Mutational analysis of a minibinder against a DUF4406 protein

The target was a DUF4406 domain-containing protein from Veillonella.

Target sequence: MKLIYVAHPYGGDPDNLENIKKLINDLTIDYPDDYVFISPVPLWEEAYRVMDYMPGMDKCLELLSRCDELWLAHNWHESRGCMIEYGYALGAELPIRYQSNNNRLEFKEWAND

Starting minibinder: HFNFGGNAEAIKDVYKILTKRKGGDKEKIKEVLETMLNAYKKFAEKENKGLTPEEEKAYEEAKEVVKELKEELDQ

This is the structural model for those sequences.
């Protein structure tokens, strides 16, 4: 069973937090057999409010380094945090998947080019 | 709407992370920085019919940052 790091914009926005939680739950229901999905945002909800940015990103990257794949939410490119996770995964040669449409739970290994 | 200034900062952050954490292959790090730069532009163009003047200027600034970091890796 693979451990999947799900990257989604947050920025301290409660709407993003709810969207992240919904995405994780929906993915877990849709892929019940092969994957475990995780996001650091629901895990550290309160701590994120008080942490400095780079120490927080260091913890996120430590978690990502222990995951098998990075899955990027459709709006990931709008977030500095998601861009950092993307760059890290590229450098670590972690498999990367992209959500092409906000209304779908389909994640592809390539960004439709 | 993209924040290309934030993209340049993410590129700098990734450079620090990759050079620090594993003493990584400098050719791989260069490829990562180029990929990040191109991905940002690609997604901006996909959502719009091109870049605004502000976005184009920010992209050129990020491009210079990538050039400078790649030169630093060769030192």
């Amino acid at each position: 069973m693979k451990l999947i790091y799900v990257a989604h914009p947050y920025g301290g926005d409660p709407d993003n937090l709810e969207n992240i939680k919904k995405l994780i739950n929906d993915l877990t229901i849709d892929y019940p057999d092969d994957y475990v999905f995780i996001s650091p945002v629901p895990l550290w909800e309160e701590a994120y409010r008080v942490m400095d940015y780079m120490p927080g990103m260091d913890k996120c990257l430590e978690l990502l380094s222990r995951c098998d794949e990075l899955w990027l939410a459709h709006n990931w490119h709008e977030s500095r945090g998601c861009m950092i996770e993307y760059g890290y995964a590229l450098g670590a040669e972690l498999p990367i998947r992209y959500q092409s449409n906000n209304n779908r739970l389909e994640f592809k290994e390539w960004a439709n080019d | 709407h993209f924040n290309f200034g934030g993209n340049a900062e993410a590129i700098k952050d990734v450079y620090k992370i990759l050079t620090k954490r594993k003493g990584g292959d400098k050719e791989k790090i260069k490829e990562v920085l180029e990929t990040m730069l191109n991905a940002y532009k690609k997604f901006a163009e996909k959502e719009n019919k091109g870049l605004t003047p502000e976005e184009e200027k920010a992209y050129e600034e990020a491009k210079e940052v990538v050039k400078e970091l790649k030169e630093e890796l060769d030192q």

All structures and binding effects described here were predicted by computation, and none was measured in an experiment.

1. The first candidate introduced V32I/M36F into the starting design, and the predicted outcome for target engagement was a large loss. On binder helix 2, Val32 had rested against target Gly87 and Leu90, and Met36 against target Met83, Tyr86 and Gly87. The variant could not be placed reliably on the target. Glycine lets a neighboring helix approach closely, so added bulk may have spoiled the fit. The starting design remained the parent, the best design so far and the basis of the next candidate.

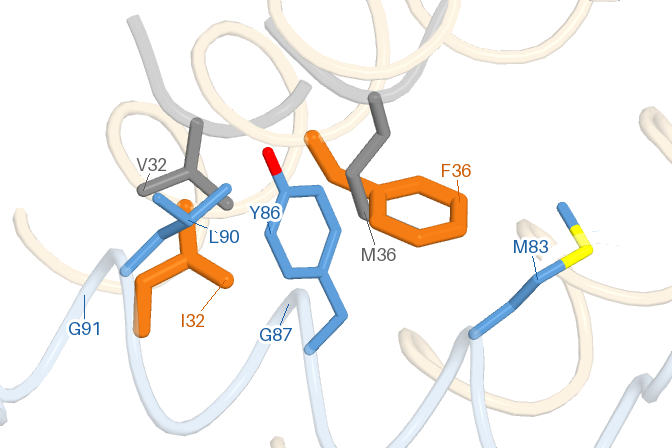
V32I/M36F near target Met83, Tyr86, Gly87 and Leu90, with old side chains gray, new ones orange and target residues blue. Throughout, dashed lines are the polar contacts of just the one model drawn; the text goes by what most predictions agree on, which may be fewer bonds.

2. Calculations indicated that K42M/E55Q favored complex formation. Binder Lys42 had only grazed the target's C-terminus, and Met42 made no lasting contact. On helix 3, Glu55 had no steady partner, whereas Gln55 hydrogen-bonded to target Glu78. Binder Ala10, Tyr40 and Phe43 also gained contacts with target Arg80, His77 and Tyr98, respectively. A neutral amide plausibly suited Glu78 better than another acid, although neither mutation was tested alone. This candidate became the parent.

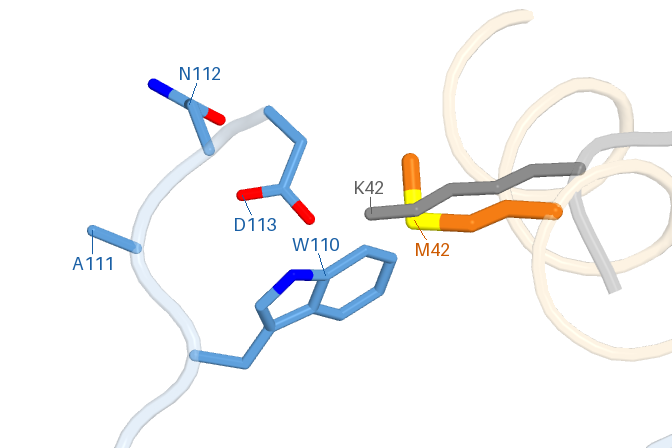
K42M beside target Trp110, Ala111, Asn112 and Asp113.

3. The predicted affinity of V14F/K28M, set against the parent, came out far behind. Val14 on binder helix 1 had fitted against target Ile84 and Gly87, while Lys28 on helix 2 had formed a salt bridge with target Glu93. No dependable binding mode emerged. The phenyl ring may have been too large for the space over Gly87, and methionine could not preserve the charge pair.

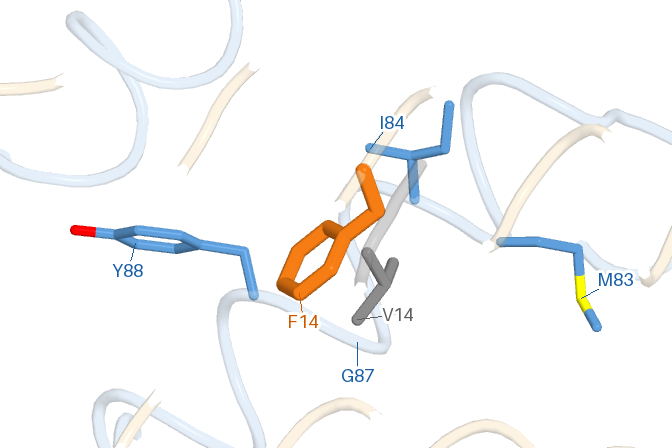
V14F with target Met83, Ile84, Gly87 and Tyr88.

4. For E9D/A10V, the computed outcome was essentially no change in engagement. On binder helix 1, the shorter Asp9 scarcely reached target Arg80, against which Glu9 had lain, while Val10 kept alanine's contacts with target Arg80 and Met83. Binder Arg21 gained a salt bridge to target Glu62, perhaps offsetting contacts that helix 2 lost with target His77 and Tyr98. The parent was retained.

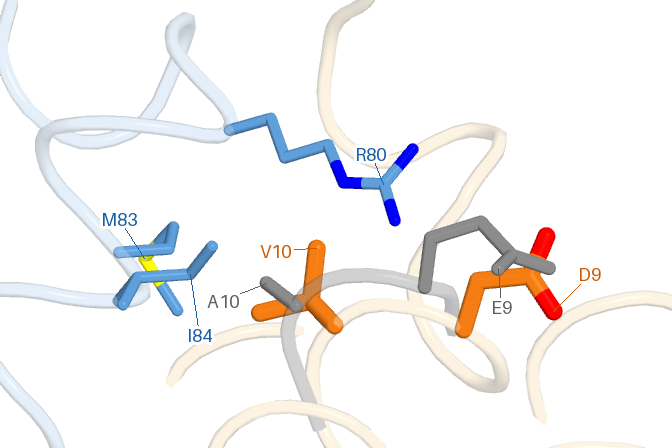
E9D/A10V near target Arg80, Met83 and Ile84.

5. Modelling indicated that D13E/F43H was roughly neutral toward complex formation. Binder Asp13 had paired with target Arg80; Glu13 gave up that salt bridge, stayed against target Ile84 and reached Met54. Binder Phe43 had touched target Trp76, His77 and Tyr98, of which the smaller histidine kept only His77. Neither the salt bridge nor the full aromatic contact therefore seemed indispensable, but the mutations were not kept.

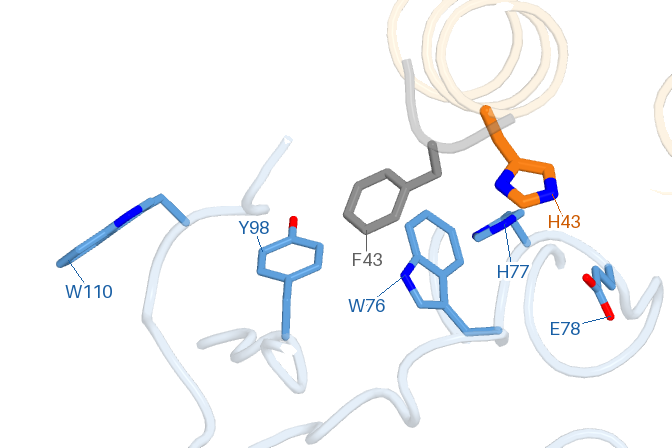
F43H among target Trp76, His77, Glu78 and Tyr98.

6. In modelled affinity, K28V/A39Y fell far behind the parent. Binder Ala39 had sat against target Trp76 and Tyr86, where a tyrosine may have lacked room. Valine at binder position 28 also removed the charge that had paired with target Glu93. The variant had no convincing placement, and the two effects could not be separated.

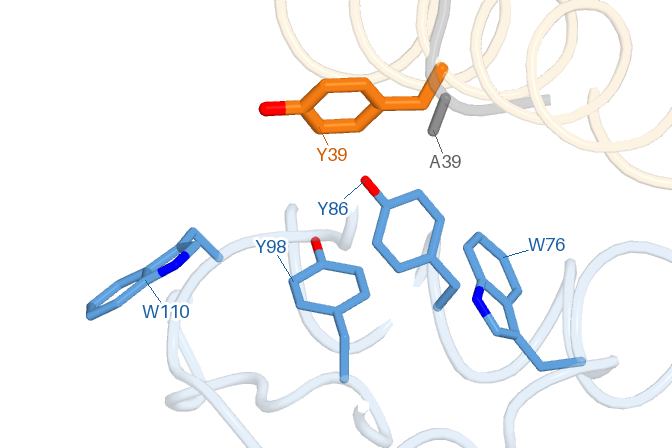
A39Y with target Trp76, Tyr86, Tyr98 and Trp110.

7. The predicted result of D13S/L18T was a large loss of engagement. Binder Ser13 still touched target Ile84 but offered Arg80 a hydrogen bond in place of a salt bridge. Binder Thr18 lost leucine's contact with target Gly91, and the bond from binder Gln55 to target Glu78 disappeared. Because candidate 5 had tolerated losing the salt bridge, the shorter, more polar residue at position 18 was a reasonable suspect.

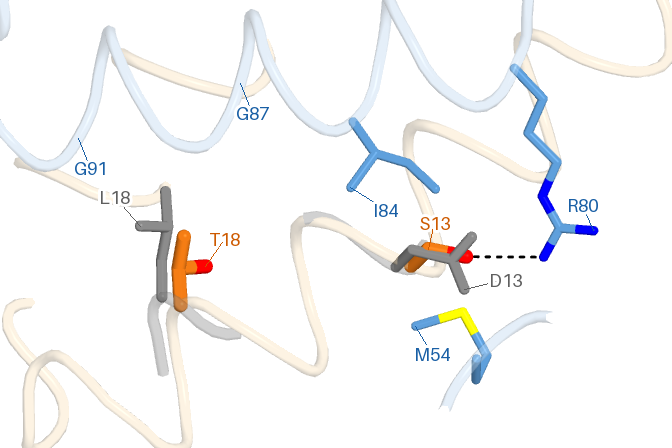
D13S/L18T near target Arg80, Ile84, Gly87 and Gly91.

8. According to the calculations, F43Y/Q55K had little effect on complex formation. Binder Tyr43 stayed against target Trp76 and His77, losing Tyr98 but adding a hydrogen bond to Trp76. Binder Lys55 lost glutamine's hydrogen bond to target Glu78 and, despite its complementary charge, found no steady partner. Gains and losses may have balanced, and the parent stood.

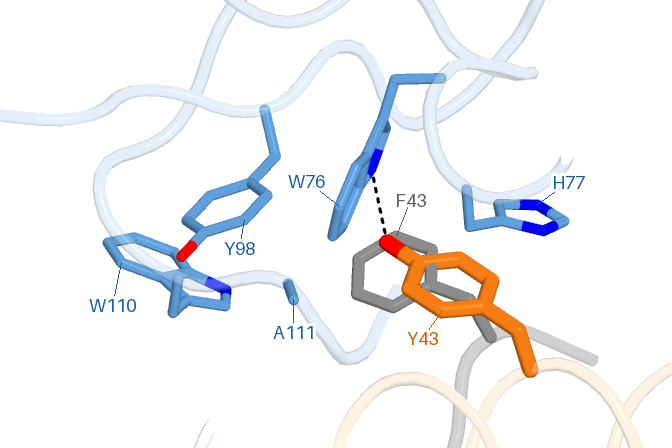
F43Y beside target Trp76, His77 and Tyr98.

9. The expected affinity of V32Y/E47Q came out far below the parent's. Binder Glu47 had hydrogen-bonded to target His77 while lying near the like charge of Glu78, so an amide could in principle have eased repulsion. However, no reliable complex was obtained. As in candidate 1, crowding where binder Val32 had met target Gly87 and Leu90 was a likely explanation.

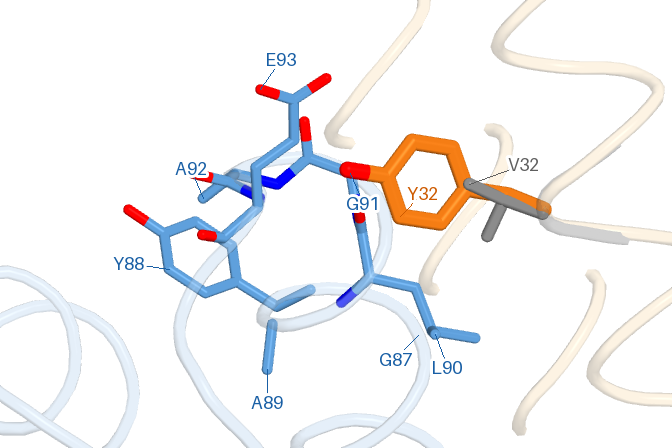
V32Y laid onto the parent's pose, near target Gly87, Leu90 and Gly91.

10. The computed outcome of G6K/A44L for engagement was a large loss. Binder Gly6 had only brushed target Arg80, and Lys6 did little more near Glu78 and Arg80. Binder Leu44 lost alanine's faint contact with target His77 and Glu78. Elsewhere, binder Tyr40, Phe43 and Gln55 parted from target His77, Tyr98 and Glu78, respectively, suggesting that larger side chains at the rim had disturbed their neighbors.

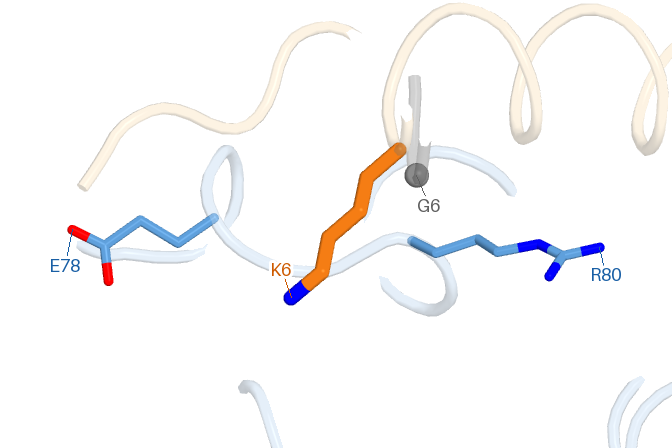
G6K with target Glu78 and Arg80.

11. Calculations showed G6P/K12I favoring complex formation. Binder Pro6 settled against target Arg80, which glycine had hardly reached, and binder Glu9 gained a salt bridge to the same arginine. Position 12 had no steady target contact before or after. Proline may have supplied a compact nonpolar surface and stiffened the beginning of helix 1, although an indirect contribution from Ile12 could not be excluded. Both mutations entered the new parent.

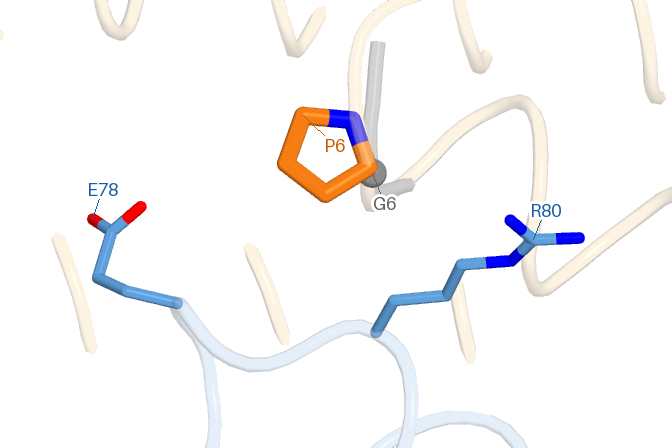
G6P with target Glu78 and Arg80.

12. Set against this parent, V32R/T35L came out far behind in predicted affinity. Binder Arg32 touched target Gly91 instead of Gly87 and Leu90, and binder Leu35 retained only a trace of threonine's contact with Leu90. Binder Val14 left target Gly87, and Lys28 lost its salt bridge to target Glu93. A long, charged side chain probably suited this close, nonpolar patch poorly.

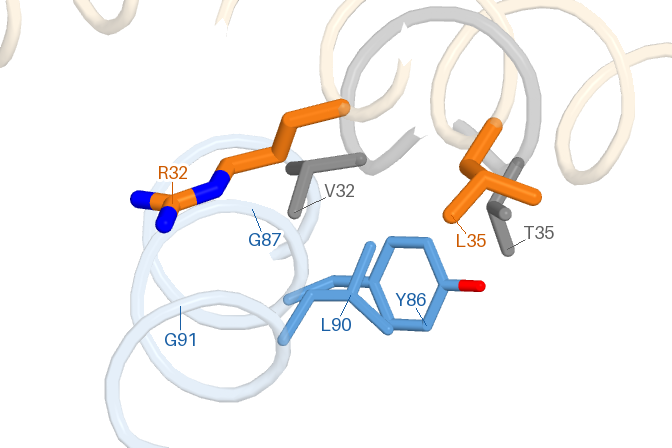
V32R/T35L near target Tyr86, Gly87, Leu90 and Gly91.

13. For F43A/E47Q, the modelled outcome was a steep decline in engagement. Binder Phe43 had contacted target Trp76, His77, Tyr98 and Ala111, whereas alanine reached only His77. Binder Gln47 lost the hydrogen bond to that histidine, and Tyr40 withdrew from target His77 and Glu78. The earlier tolerance of histidine and tyrosine suggested that position 43 needed a ring, although E47Q, also present in candidate 9, may have shared responsibility.

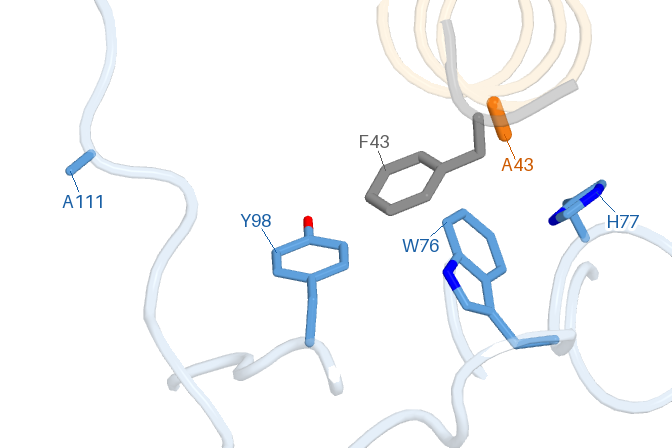
F43A among target Trp76, His77, Tyr98 and Ala111.

14. Modelling indicated that I17K/Q55R strongly disfavored complex formation. Binder Lys17 kept isoleucine's contact with target Leu61 and added a salt bridge to Asp58. Binder Arg55 replaced the hydrogen bond to target Glu78 with a salt bridge, while binder Tyr40 lost its hold on that glutamate. The new charge pairs did not explain the result; perhaps they failed to repay the cost of stripping water from charged groups.

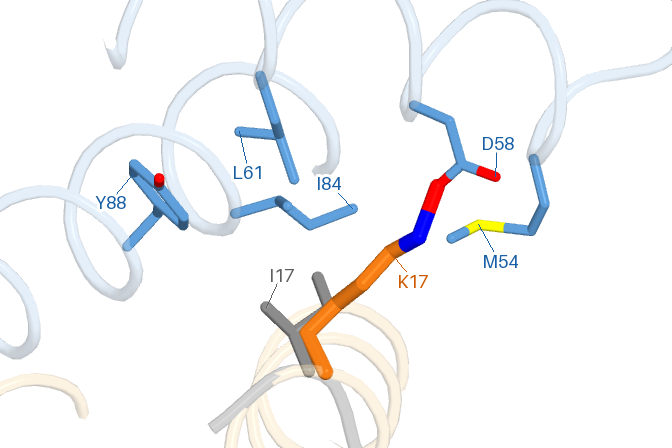
I17K near target Met54, Asp58, Leu61 and Tyr88.

15. The computed affinity of M42V/F43W trailed the parent's by a wide margin. Binder Val42 lost methionine's marginal contact with target Asn112, and binder Trp43 kept target Trp76, His77 and Ala111 but not Tyr98. Binder Tyr40 and Gln55 both lost their hydrogen bonds to target Glu78. The larger indole may have displaced this end of the interface, or the β-branched valine may have weakened helix 2.

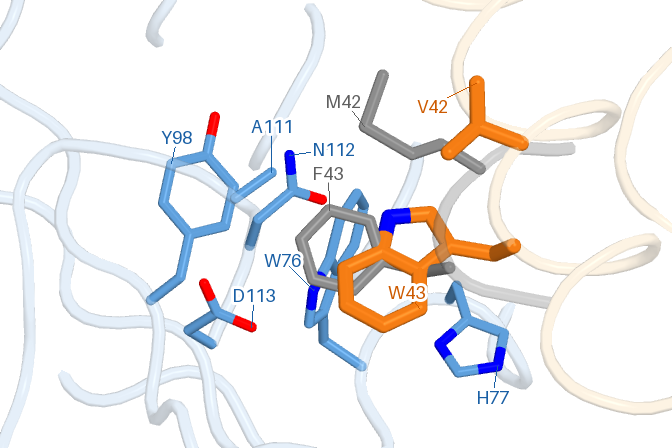
M42V/F43W with target Trp76, His77, Tyr98, Ala111 and Asn112.

16. The predicted outcome of R21L/A39K for engagement was a loss. In a binder loop, Leu21 lay against target Tyr88, which arginine had only skimmed. Binder Lys39 kept target Tyr86 but lost Trp76, while binder Met36 left Tyr86 and Ala10 left target Arg80 and Met83. Together with candidate 6, this suggested that a small residue at position 39 let the helices seat closely.

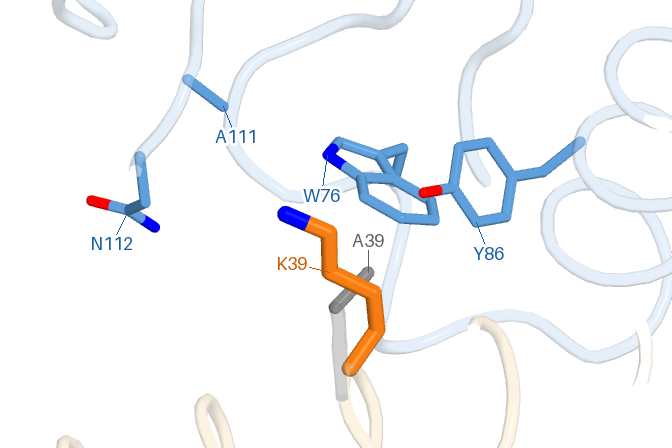
A39K beside target Trp76, Tyr86, Ala111 and Asn112.

17. Calculations indicated that H1S/E9L favored complex formation. Binder residue 1 made no lasting target contact in either form. Binder Leu9 stayed against target Arg80 without glutamate's salt bridge, and binder Glu47 no longer lay close to the like charge of target Glu78. Leucine may have covered the arginine's aliphatic stem well enough to outweigh an exposed charge pair, though its effect was not isolated. This candidate became the parent.

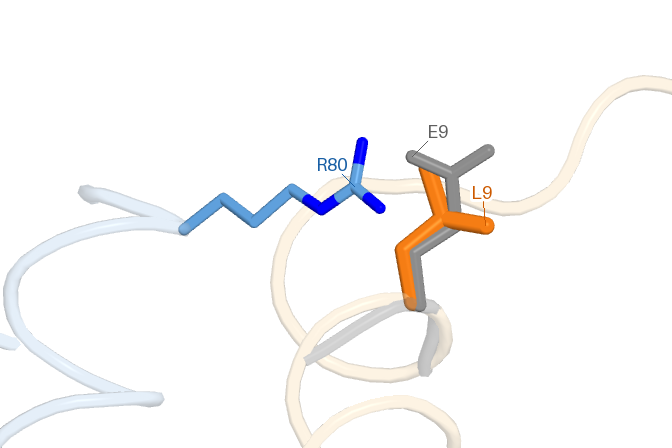
E9L beside target Arg80.

18. The predicted affinity of V32A/A44F came out far behind that of the parent. Binder Ala32 kept target Leu90 but no longer reached Gly87, while binder Phe44 made fuller contact with target His77 and Glu78 than alanine had. Binder Ile17 and Leu18 gained target Tyr88, but Ala10 lost target Arg80 and Met83, and Lys28 lost target Gly91. A gap at position 32 or a wedge at position 44 may have tilted the binder.

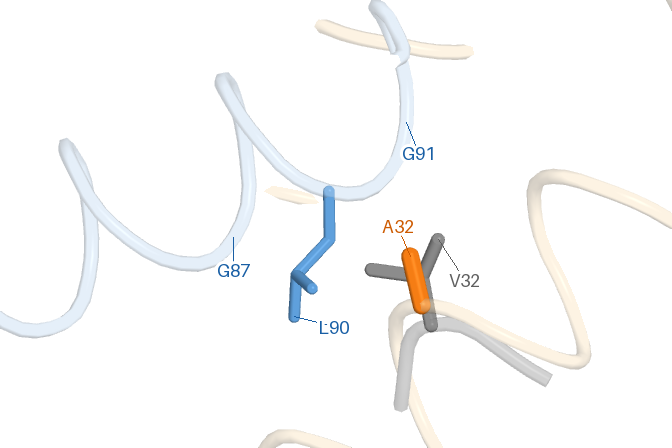
V32A near target Gly87, Leu90 and Gly91.

The best design overall was candidate 17, which carried H1S/G6P/E9L/K12I/K42M/E55Q. It was predicted to bind far better than the starting design, and its interface was modelled with confidence.

Final minibinder: SFNFGPNALAIIDVYKILTKRKGGDKEKIKEVLETMLNAYKMFAEKENKGLTPEQEKAYEEAKEVVKELKEELDQ

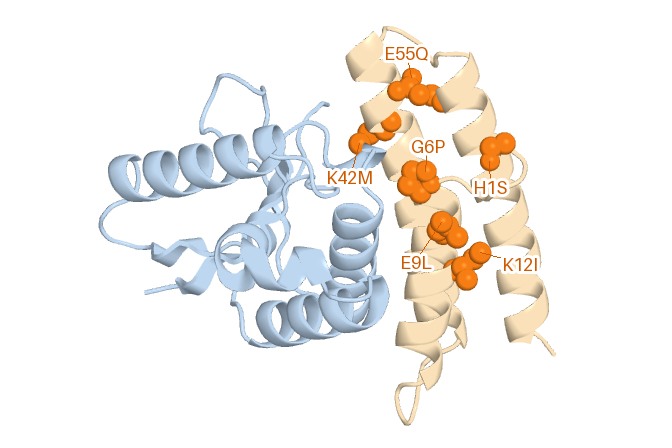
The final complex, with the target pale blue, the binder pale orange and side chains that differ from the start as orange spheres.

For this target, the predictions favored a close nonpolar fit along the helix bearing Met83, Ile84, Tyr86, Gly87 and Leu90. Binder Ala10, Val14, Val32, Thr35, Met36 and Ala39 supplied that fit, with Ile17 against target Leu61 alongside. Every candidate that replaced Val32, whether with a larger or a smaller residue, fared much worse. Beside target Trp76 and His77, the models preferred a single aromatic ring at binder position 43.

Around this core, the favored design surrounded target Arg80 with nonpolar Pro6, Leu9 and Ala10 and acidic Asp13. It also offered target Glu78 neutral hydrogen-bond donors, Tyr40 and Gln55, and paired Lys28 with target Glu93. The predictions disfavored candidates with added bulk at binder positions 14, 32, 36, 39 or 44, a positive charge at 6 or 17, alanine or tryptophan at 43, or replacement of Leu18, Lys28 or Glu47. Because all mutations were made in pairs, these preferences at individual positions remained inferences.